Q: What is the target?

A: Proteinase inhibitor I36 SMPI from Streptomycetaceae, possibly just one domain of it. The binder is a helical miniprotein of 63 residues.

Q: These are the starting sequences.

Target: MRTTTPATMLTAATLAAATVLLPTAAPAAGAAAVPRGTCGPGELCLWGKPDYRGARQTHELFRVEIQNCVPLPPGTDAQSLVNRLGRPVTTYQSDECEETGEFETYPGDGTWIPQSPHRVRAFKVWER

Binder: SPDERHREEGERLARALAAEIKVSFETARAEFARRAAEGGLPPSDPDFYTSLYLFLRLLKRQQ

Folding the sequences together gives this model.
């Protein structure tokens, strides 16, 4: 048995203790959007709206044909993305990956793009 | 650590790009941080500054 010391020191009541726990607006833990739809390792995740909103689609590295044009399903596009494939990705406004439209290449080192500069209709995954 | 080195290199690149395009690094970082949080990327993440760099690169295209 450990001896518990119940020694209560008399506090001189010289101050009204406003131990107001300051309202810690705990900063919304910036990591605390533990969101469904977090993009996992080996995935490319695309959202129909900016800021990772709207209809989401996920493309796994093991299912994607490297260096080939991968069009999004007909009638869909994307405006935000997360690249966790570990491979560079080019996104295209063209659903045929034509470079006559807008396109952008993102490195494979885990990238979060809250606003694509174009509506994404297709992508390519590069080996390096 | 490799993660700390990656994060530090990303910050260096993002600061350099912000200076190049004459935007406030701290303002851009704050804006990006608010948006990136919605995608599950906290400021402490090793990939945070690489993604901020890309955010700035896209801003540069708009100039």
């Amino acid at each position: 048995m450990r001896t518990t010391t119940p020694a209560t020191m008399l506090t001189a009541a010289t101050l009204a203790a406003a131990t107001v726990l300051l309202p810690t607006a705990a900063p919304a833990a910036g990591a605390a959007a533990v969101p469904r739809g977090t993009c996992g390792p080996g995935e490319l995740c695309l959202w129909g709206k900016p800021d990772y909103r709207g209809a989401r689609q996920t493309h796994e590295l093991f299912r994607v044909e490297i260096q080939n044009c991968v069009p999004l399903p007909p009638g869909t596009d994307a405006q935000s993305l997360v690249n966790r494939l570990g491979r560079p990705v080019t996104t295209y406004q063209s659903d045929e990956c034509e470079e006559t439209g807008e396109f952008e290449t993102y490195p494979g080192d885990g990238t979060w793009i809250p606003q694509s500069p174009h509506r994404v209709r297709a992508f390519k995954v590069w080996e390096r | 650590s490799p993660d700390e080195r990656h994060r530090e290199e990303g910050e260096r690149l993002a600061r350099a790009l912000a200076a190049e395009i004459k935007v406030s690094f701290e303002t851009a970082r704050a804006e990006f941080a608010r948006r990136a949080a919605e995608g599950g990327l906290p400021p402490s993440d090793p990939d945070f500054y690489t993604s901020l760099y890309l955010f700035l690169r896209l801003l540069k295209r708009q100039q």

Where do they meet?

A: Mainly the binder's second and third helices lie against the target's strands and loops from E104 to P117, and reach its D51 and R53. All structures and effects here come from computation, not from experiment. Each trial is compared with the incumbent, the best design so far.

Q: Trial 1 makes H6E and R35K. Binder H6 grazes target D109, while R35 packs on target D51 and P114 and forms a salt bridge with D51. Does predicted binding drop?

A: Yes, steeply, and no reliable pose emerges. Glutamate may repel D109, and lysine may not match arginine's reach, but the effects cannot be separated.

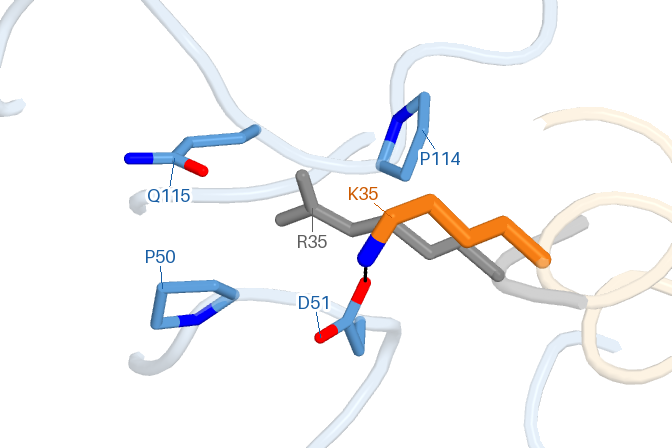
R35K near target D51 and P114, with the old side chain gray, the new one orange and target residues blue. Each close-up shows one of several predicted models, with close polar atoms joined by dashes; a bond that most other predictions lack is treated as absent in the text.

Q: Trial 2 makes R57K and L58R. Binder R57 has a salt bridge to target E104 and a hydrogen bond to the T105 backbone; L58 packs on target E104 and P117. Could these give a tighter hold?

A: No, a much looser hold is predicted, with no trustworthy placement. A charge may suit the proline contact poorly, though either replacement could be responsible.

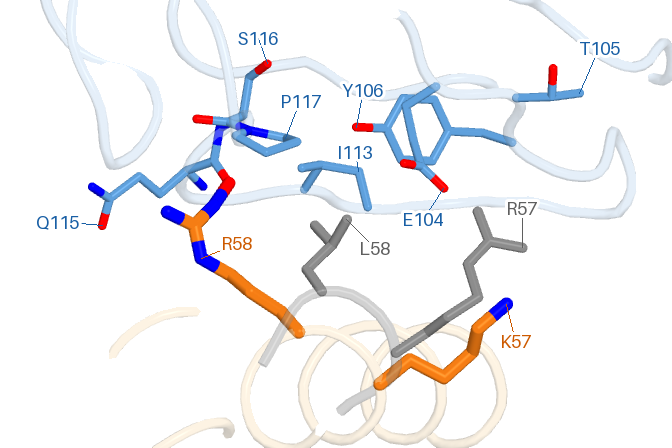
R57K and L58R near target E104, T105 and P117.

Q: Trial 3 is A36F, where the binder's alanine just brushes target Y52. Could it weaken the interaction?

A: Yes, it likely weakens it greatly. The model cannot settle on a complex, perhaps because there is no room for a ring.

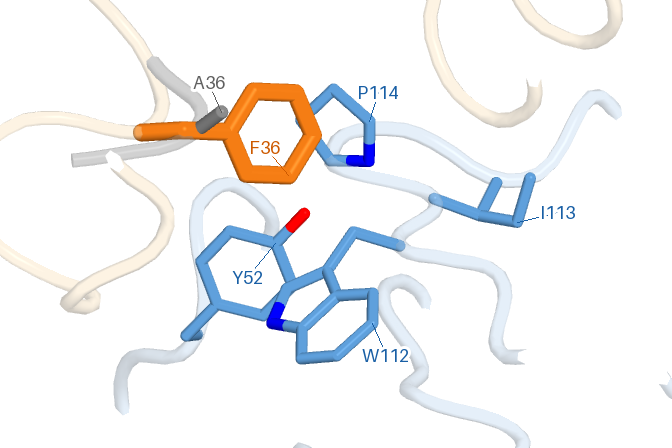
A36F, overlaid on the earlier pose, near target Y52, W112 and P114.

Q: Judge trial 4, R35L with F55H. Binder R35 pairs with target D51, and both old residues pack on target P114. Does binding drop?

A: Yes, it is predicted to plunge, leaving the pose uncertain. Leucine cannot form the salt bridge and histidine is more polar than phenylalanine, so both may contribute.

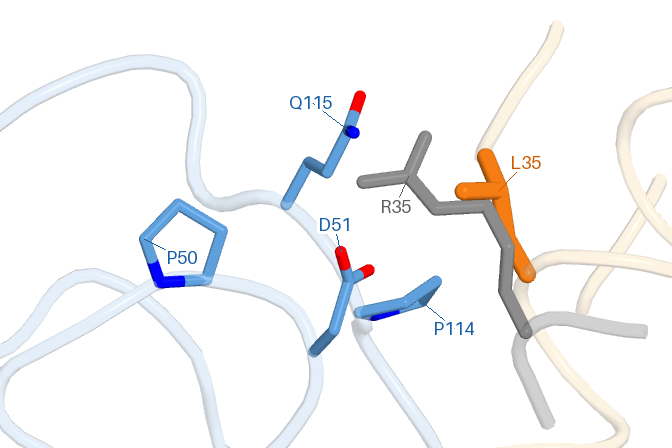
R35L near target D51, P114 and Q115.

Q: Trial 5 is E38T. The binder's glutamate forms a salt bridge with target R53 but sits near the like-charged D51. Could threonine tighten the hold?

A: No, the modelled hold is far looser. T38 hydrogen-bonds to the backbone of target D51, and the contacts alone do not explain the drop. Threonine's branching may suit the helix poorly.

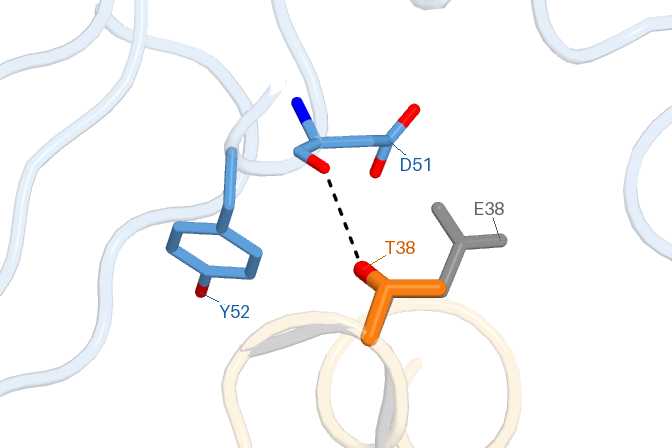
E38T near target D51 and Y52, with the old binder overlaid on the new pose.

Q: Trial 6 makes R35H and P42R. Binder R35 touches target D51 and P114; P42, in a loop, has no lasting contact. Could these weaken the interaction?

A: Yes, severely, by prediction. H35 still packs on both and hydrogen-bonds to D51, but the salt bridge goes, as does binder F55's packing on P114. R42 finds no stable partner. The lost charge pair or an altered loop could be the cause.

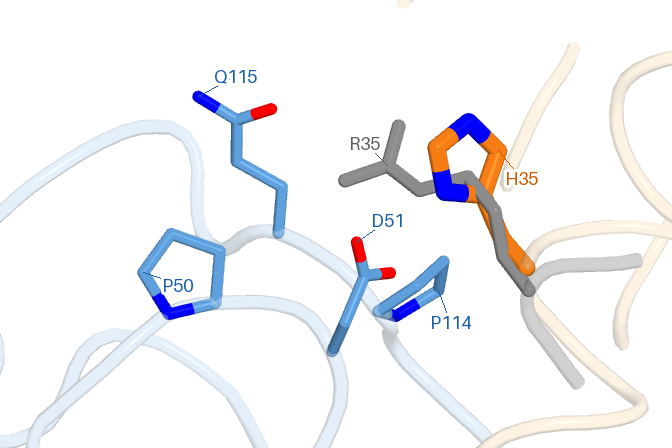
R35H near target D51 and P114.

Q: Trial 7 is G39D. The binder's glycine makes a backbone hydrogen bond to target W112. Does computed binding drop?

A: Yes, sharply, and the binder sits differently. D39 packs on target A33 and V34, with hydrogen bonds to V34 and R36. The original arrangement probably cannot accommodate a side chain here.

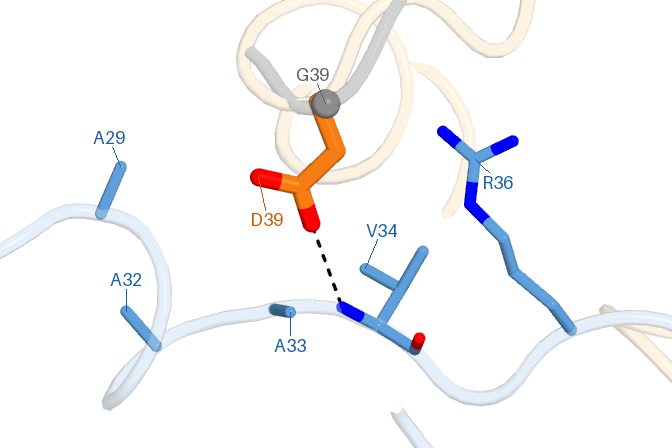
G39D near target A33, V34 and R36, with the old binder overlaid on the new pose.

Q: Trial 8 makes S51T and R57Q. Binder S51 packs on target W112 and hydrogen-bonds to its backbone; R57 links to target E104 and T105. Could the hold tighten?

A: No, it is expected to loosen greatly, and no dependable pose appears. Threonine's extra methyl may crowd W112, and glutamine has no charge to offer E104.

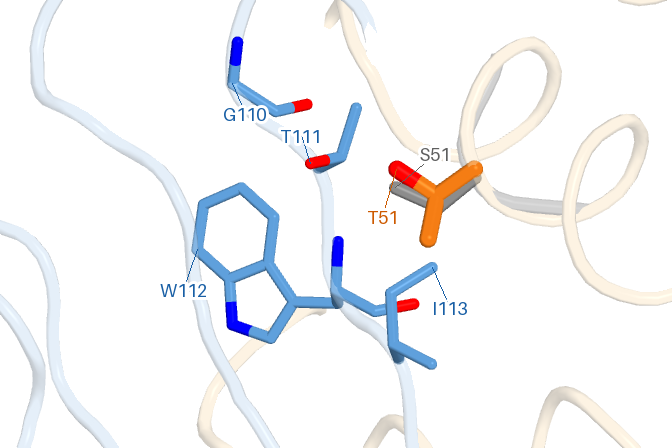
S51T, overlaid on the earlier pose, near target T111, W112 and I113.

Q: Trial 9 makes L54H and R57S. Binder L54 packs on target P107, T111 and I113, and R57 again starts with its links to target E104 and T105. Could the interaction weaken?

A: Yes, it likely weakens a great deal. H54 keeps P107 and T111 but loses I113, while S57 makes no consistent contact. Reduced packing and the missing salt bridge may both count.

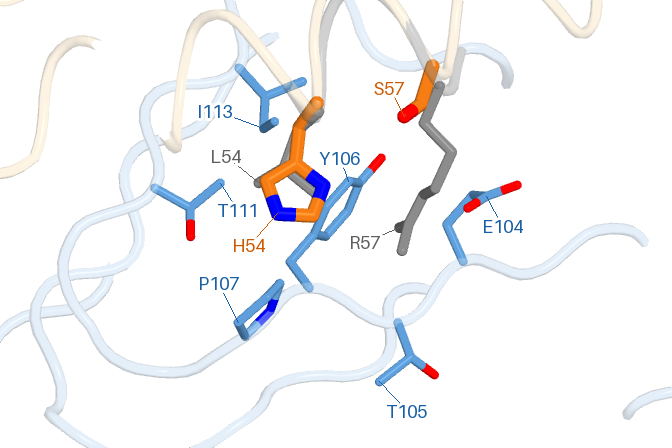
L54H and R57S near target E104, P107, T111 and I113.

Q: Judge trial 10, R35W with R57T, replacing the binder arginines paired with target D51 and E104. Does binding drop?

A: Yes, heavily in the prediction, with no credible complex. Neither new residue is charged, so two acidic target residues plausibly lose a partner at once.

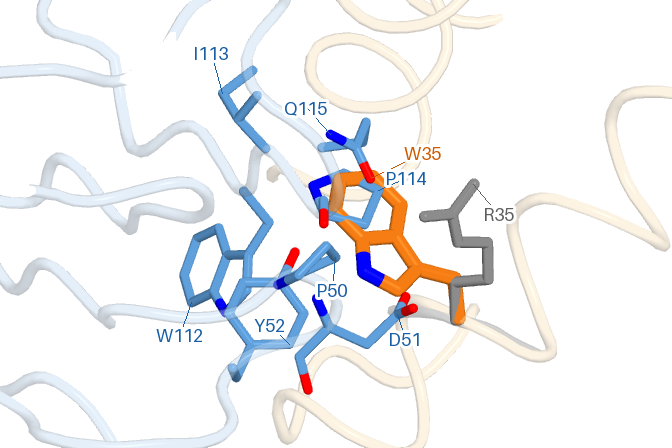
R35W, overlaid on the earlier pose, near target D51, Y52 and P114.

Q: Trial 11 makes E38F and G39M. Binder E38 lies by target D51 and R53, and G39 bonds to target W112. Could these give a tighter hold?

A: No, a far looser one is predicted, and the placement is unresolved. Two large neighbors may overcrowd the end of the helix.

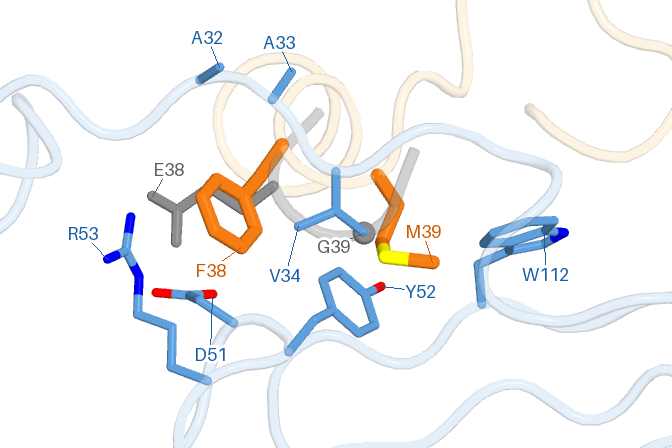
E38F and G39M near target V34, D51, R53 and W112.

Q: Trial 12 is G40V, at a binder loop glycine that lightly touches target P35 and W112. Could it weaken the interaction?

A: Yes, it likely weakens it drastically, with no reliable pose. Glycine allows backbone turns that valine resists, which may matter just after a helix.

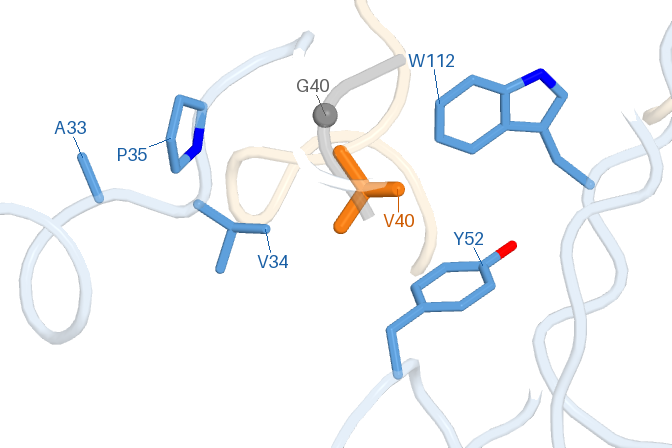
G40V near target V34, P35 and W112.

Q: Trial 13 is G39M alone, at the binder glycine bonded to target W112. Does predicted binding drop?

A: Yes, steeply, again without a convincing pose, so this replacement could account for trial 11 by itself. Both charged and nonpolar side chains fare badly here, suggesting a need for glycine's small size or flexibility.

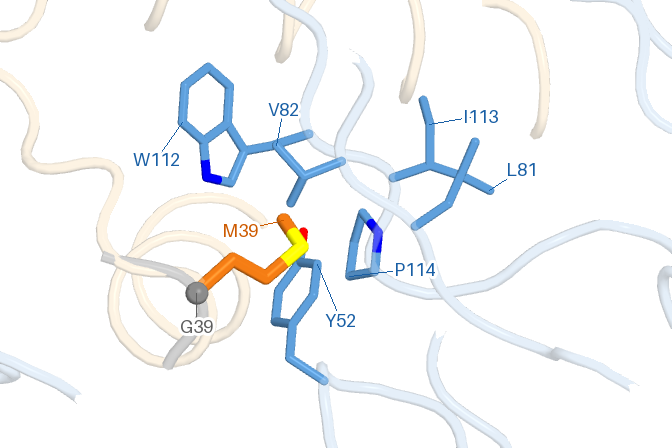
G39M, overlaid on the earlier pose, near target Y52, W112 and P114.

Q: Trial 14 is D47R. The binder's aspartate packs on target G110 and W112. Could arginine tighten the hold?

A: No, the computed hold is much looser. R47 keeps W112 but loses G110 and comes near target R84, which probably repels it. A new backbone hydrogen bond from binder E38 to target G37 does not compensate.

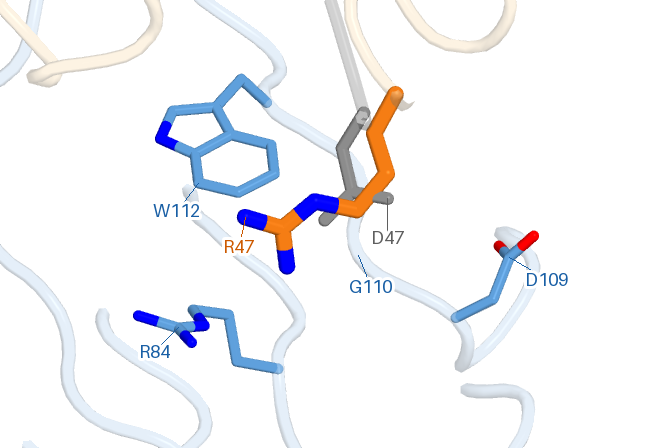
D47R near target R84, G110 and W112.

Q: Trial 15 is E38L, replacing the binder glutamate that pairs with target R53 and lies near D51. Could it weaken the interaction?

A: Unlikely; it should strengthen it, and this variant becomes the incumbent. L38 packs on target D51, and its backbone hydrogen-bonds to that of target V34. Threonine also removes the repulsion from D51, so leucine's advantage probably includes its longer nonpolar side chain and better fit to a helix.

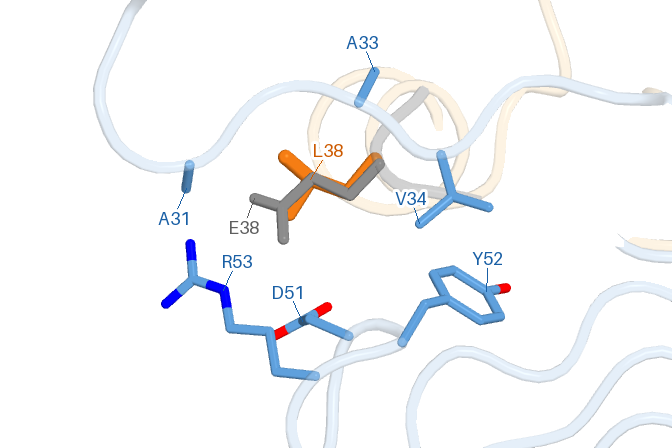
E38L near target V34, D51, Y52 and R53.

Q: Trial 16 adds F55Q to that incumbent. The binder's phenylalanine packs on target P114. Does binding drop?

A: Yes, a large drop is predicted. Q55 only skims P114, probably a poor substitute for an aromatic ring against proline.

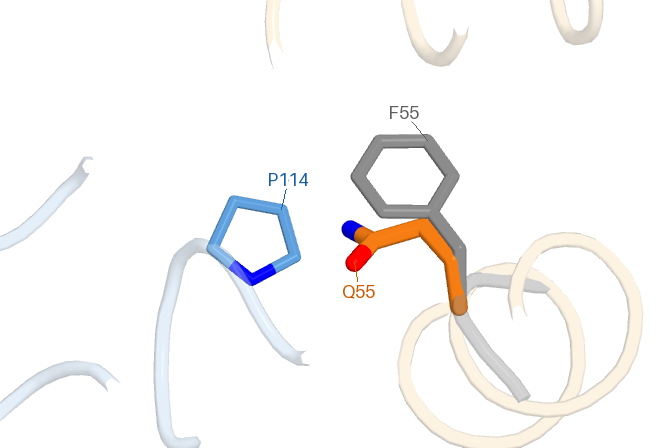
F55Q near target P114.

Q: Trial 17 adds L41E to the incumbent, where the binder's leucine packs on target W112. Could the hold tighten?

A: No, it is expected to be far looser, and no firm pose is found. A charged group likely makes a poor cover for the tryptophan ring.

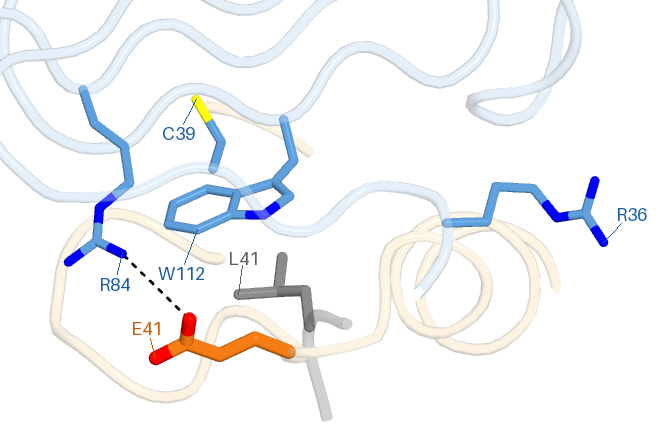
L41E near target R36, R84 and W112.

Q: Trial 18 adds H6R and L54Y. In the incumbent, binder H6 has no persistent contact, and L54 packs on target P107, T111 and I113. Could these weaken the interaction?

A: Unlikely; they should strengthen it, and both are kept. R6 packs on target D109, forms a salt bridge with it and hydrogen-bonds to the G110 backbone. Y54 gives up T111 but covers target E104, Y106, P107 and I113.

Elsewhere, binder L58 shifts from target E104 to Q115, and R61 gains packing on P117. Binder F55 loses its packing on target P114, and R57 its bond to T105. The new charge pair and the broader ring may both help, but neither is tested alone.

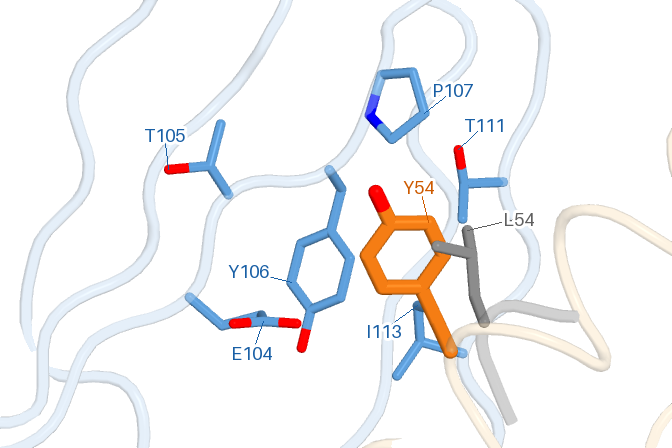
L54Y near target E104, Y106, P107 and I113.

Q: Which design comes out best overall?

A: The one carrying H6R, E38L and L54Y. It has a confidently modelled interface and is predicted to bind far better than the start.

Final binder: SPDERRREEGERLARALAAEIKVSFETARAEFARRAALGGLPPSDPDFYTSLYYFLRLLKRQQ

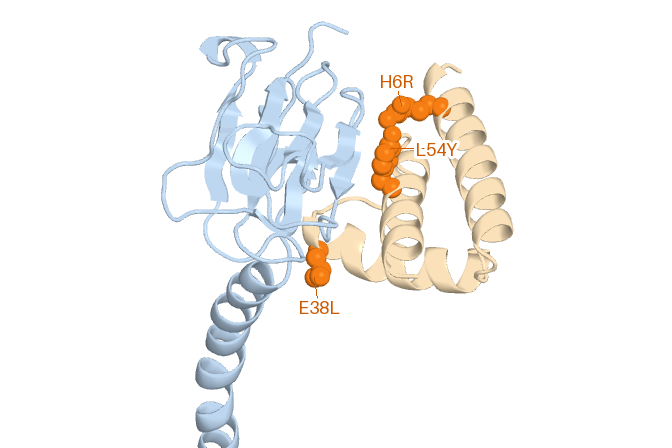
The final complex, with the target pale blue, the binder pale orange and side chains that differ from the start as orange spheres.

Q: What does this target want from a binder?

A: The predictions favor close packing around target W112 and P114, bordered by complementary charges. Binder L41, D47 and S51 cover W112, with G39 and S51 supplying hydrogen bonds, while F32 and R35 rest on P114. Leucine suits binder position 38 against target D51 and Y52, and the best design has tyrosine at 54 and leucine at 58 along the target's P107 to P117 stretch.

Binder arginines meet the target's acids: R6 with D109, R35 with D51, and R57 and R61 with E104. The evidence for positions 6, 35, 51, 54, 57 and 58 comes only from paired replacements, so it is less certain. In the final model, binder D45 and D47 also pair with target R36.

The predictions favor keeping binder glycines 39 and 40, a small residue at 36 and phenylalanine at 55, even though its P114 contact fades. They disfavor threonine at 38, a negative charge at 41, glutamine at 55 and a positive charge at 47, near target R84.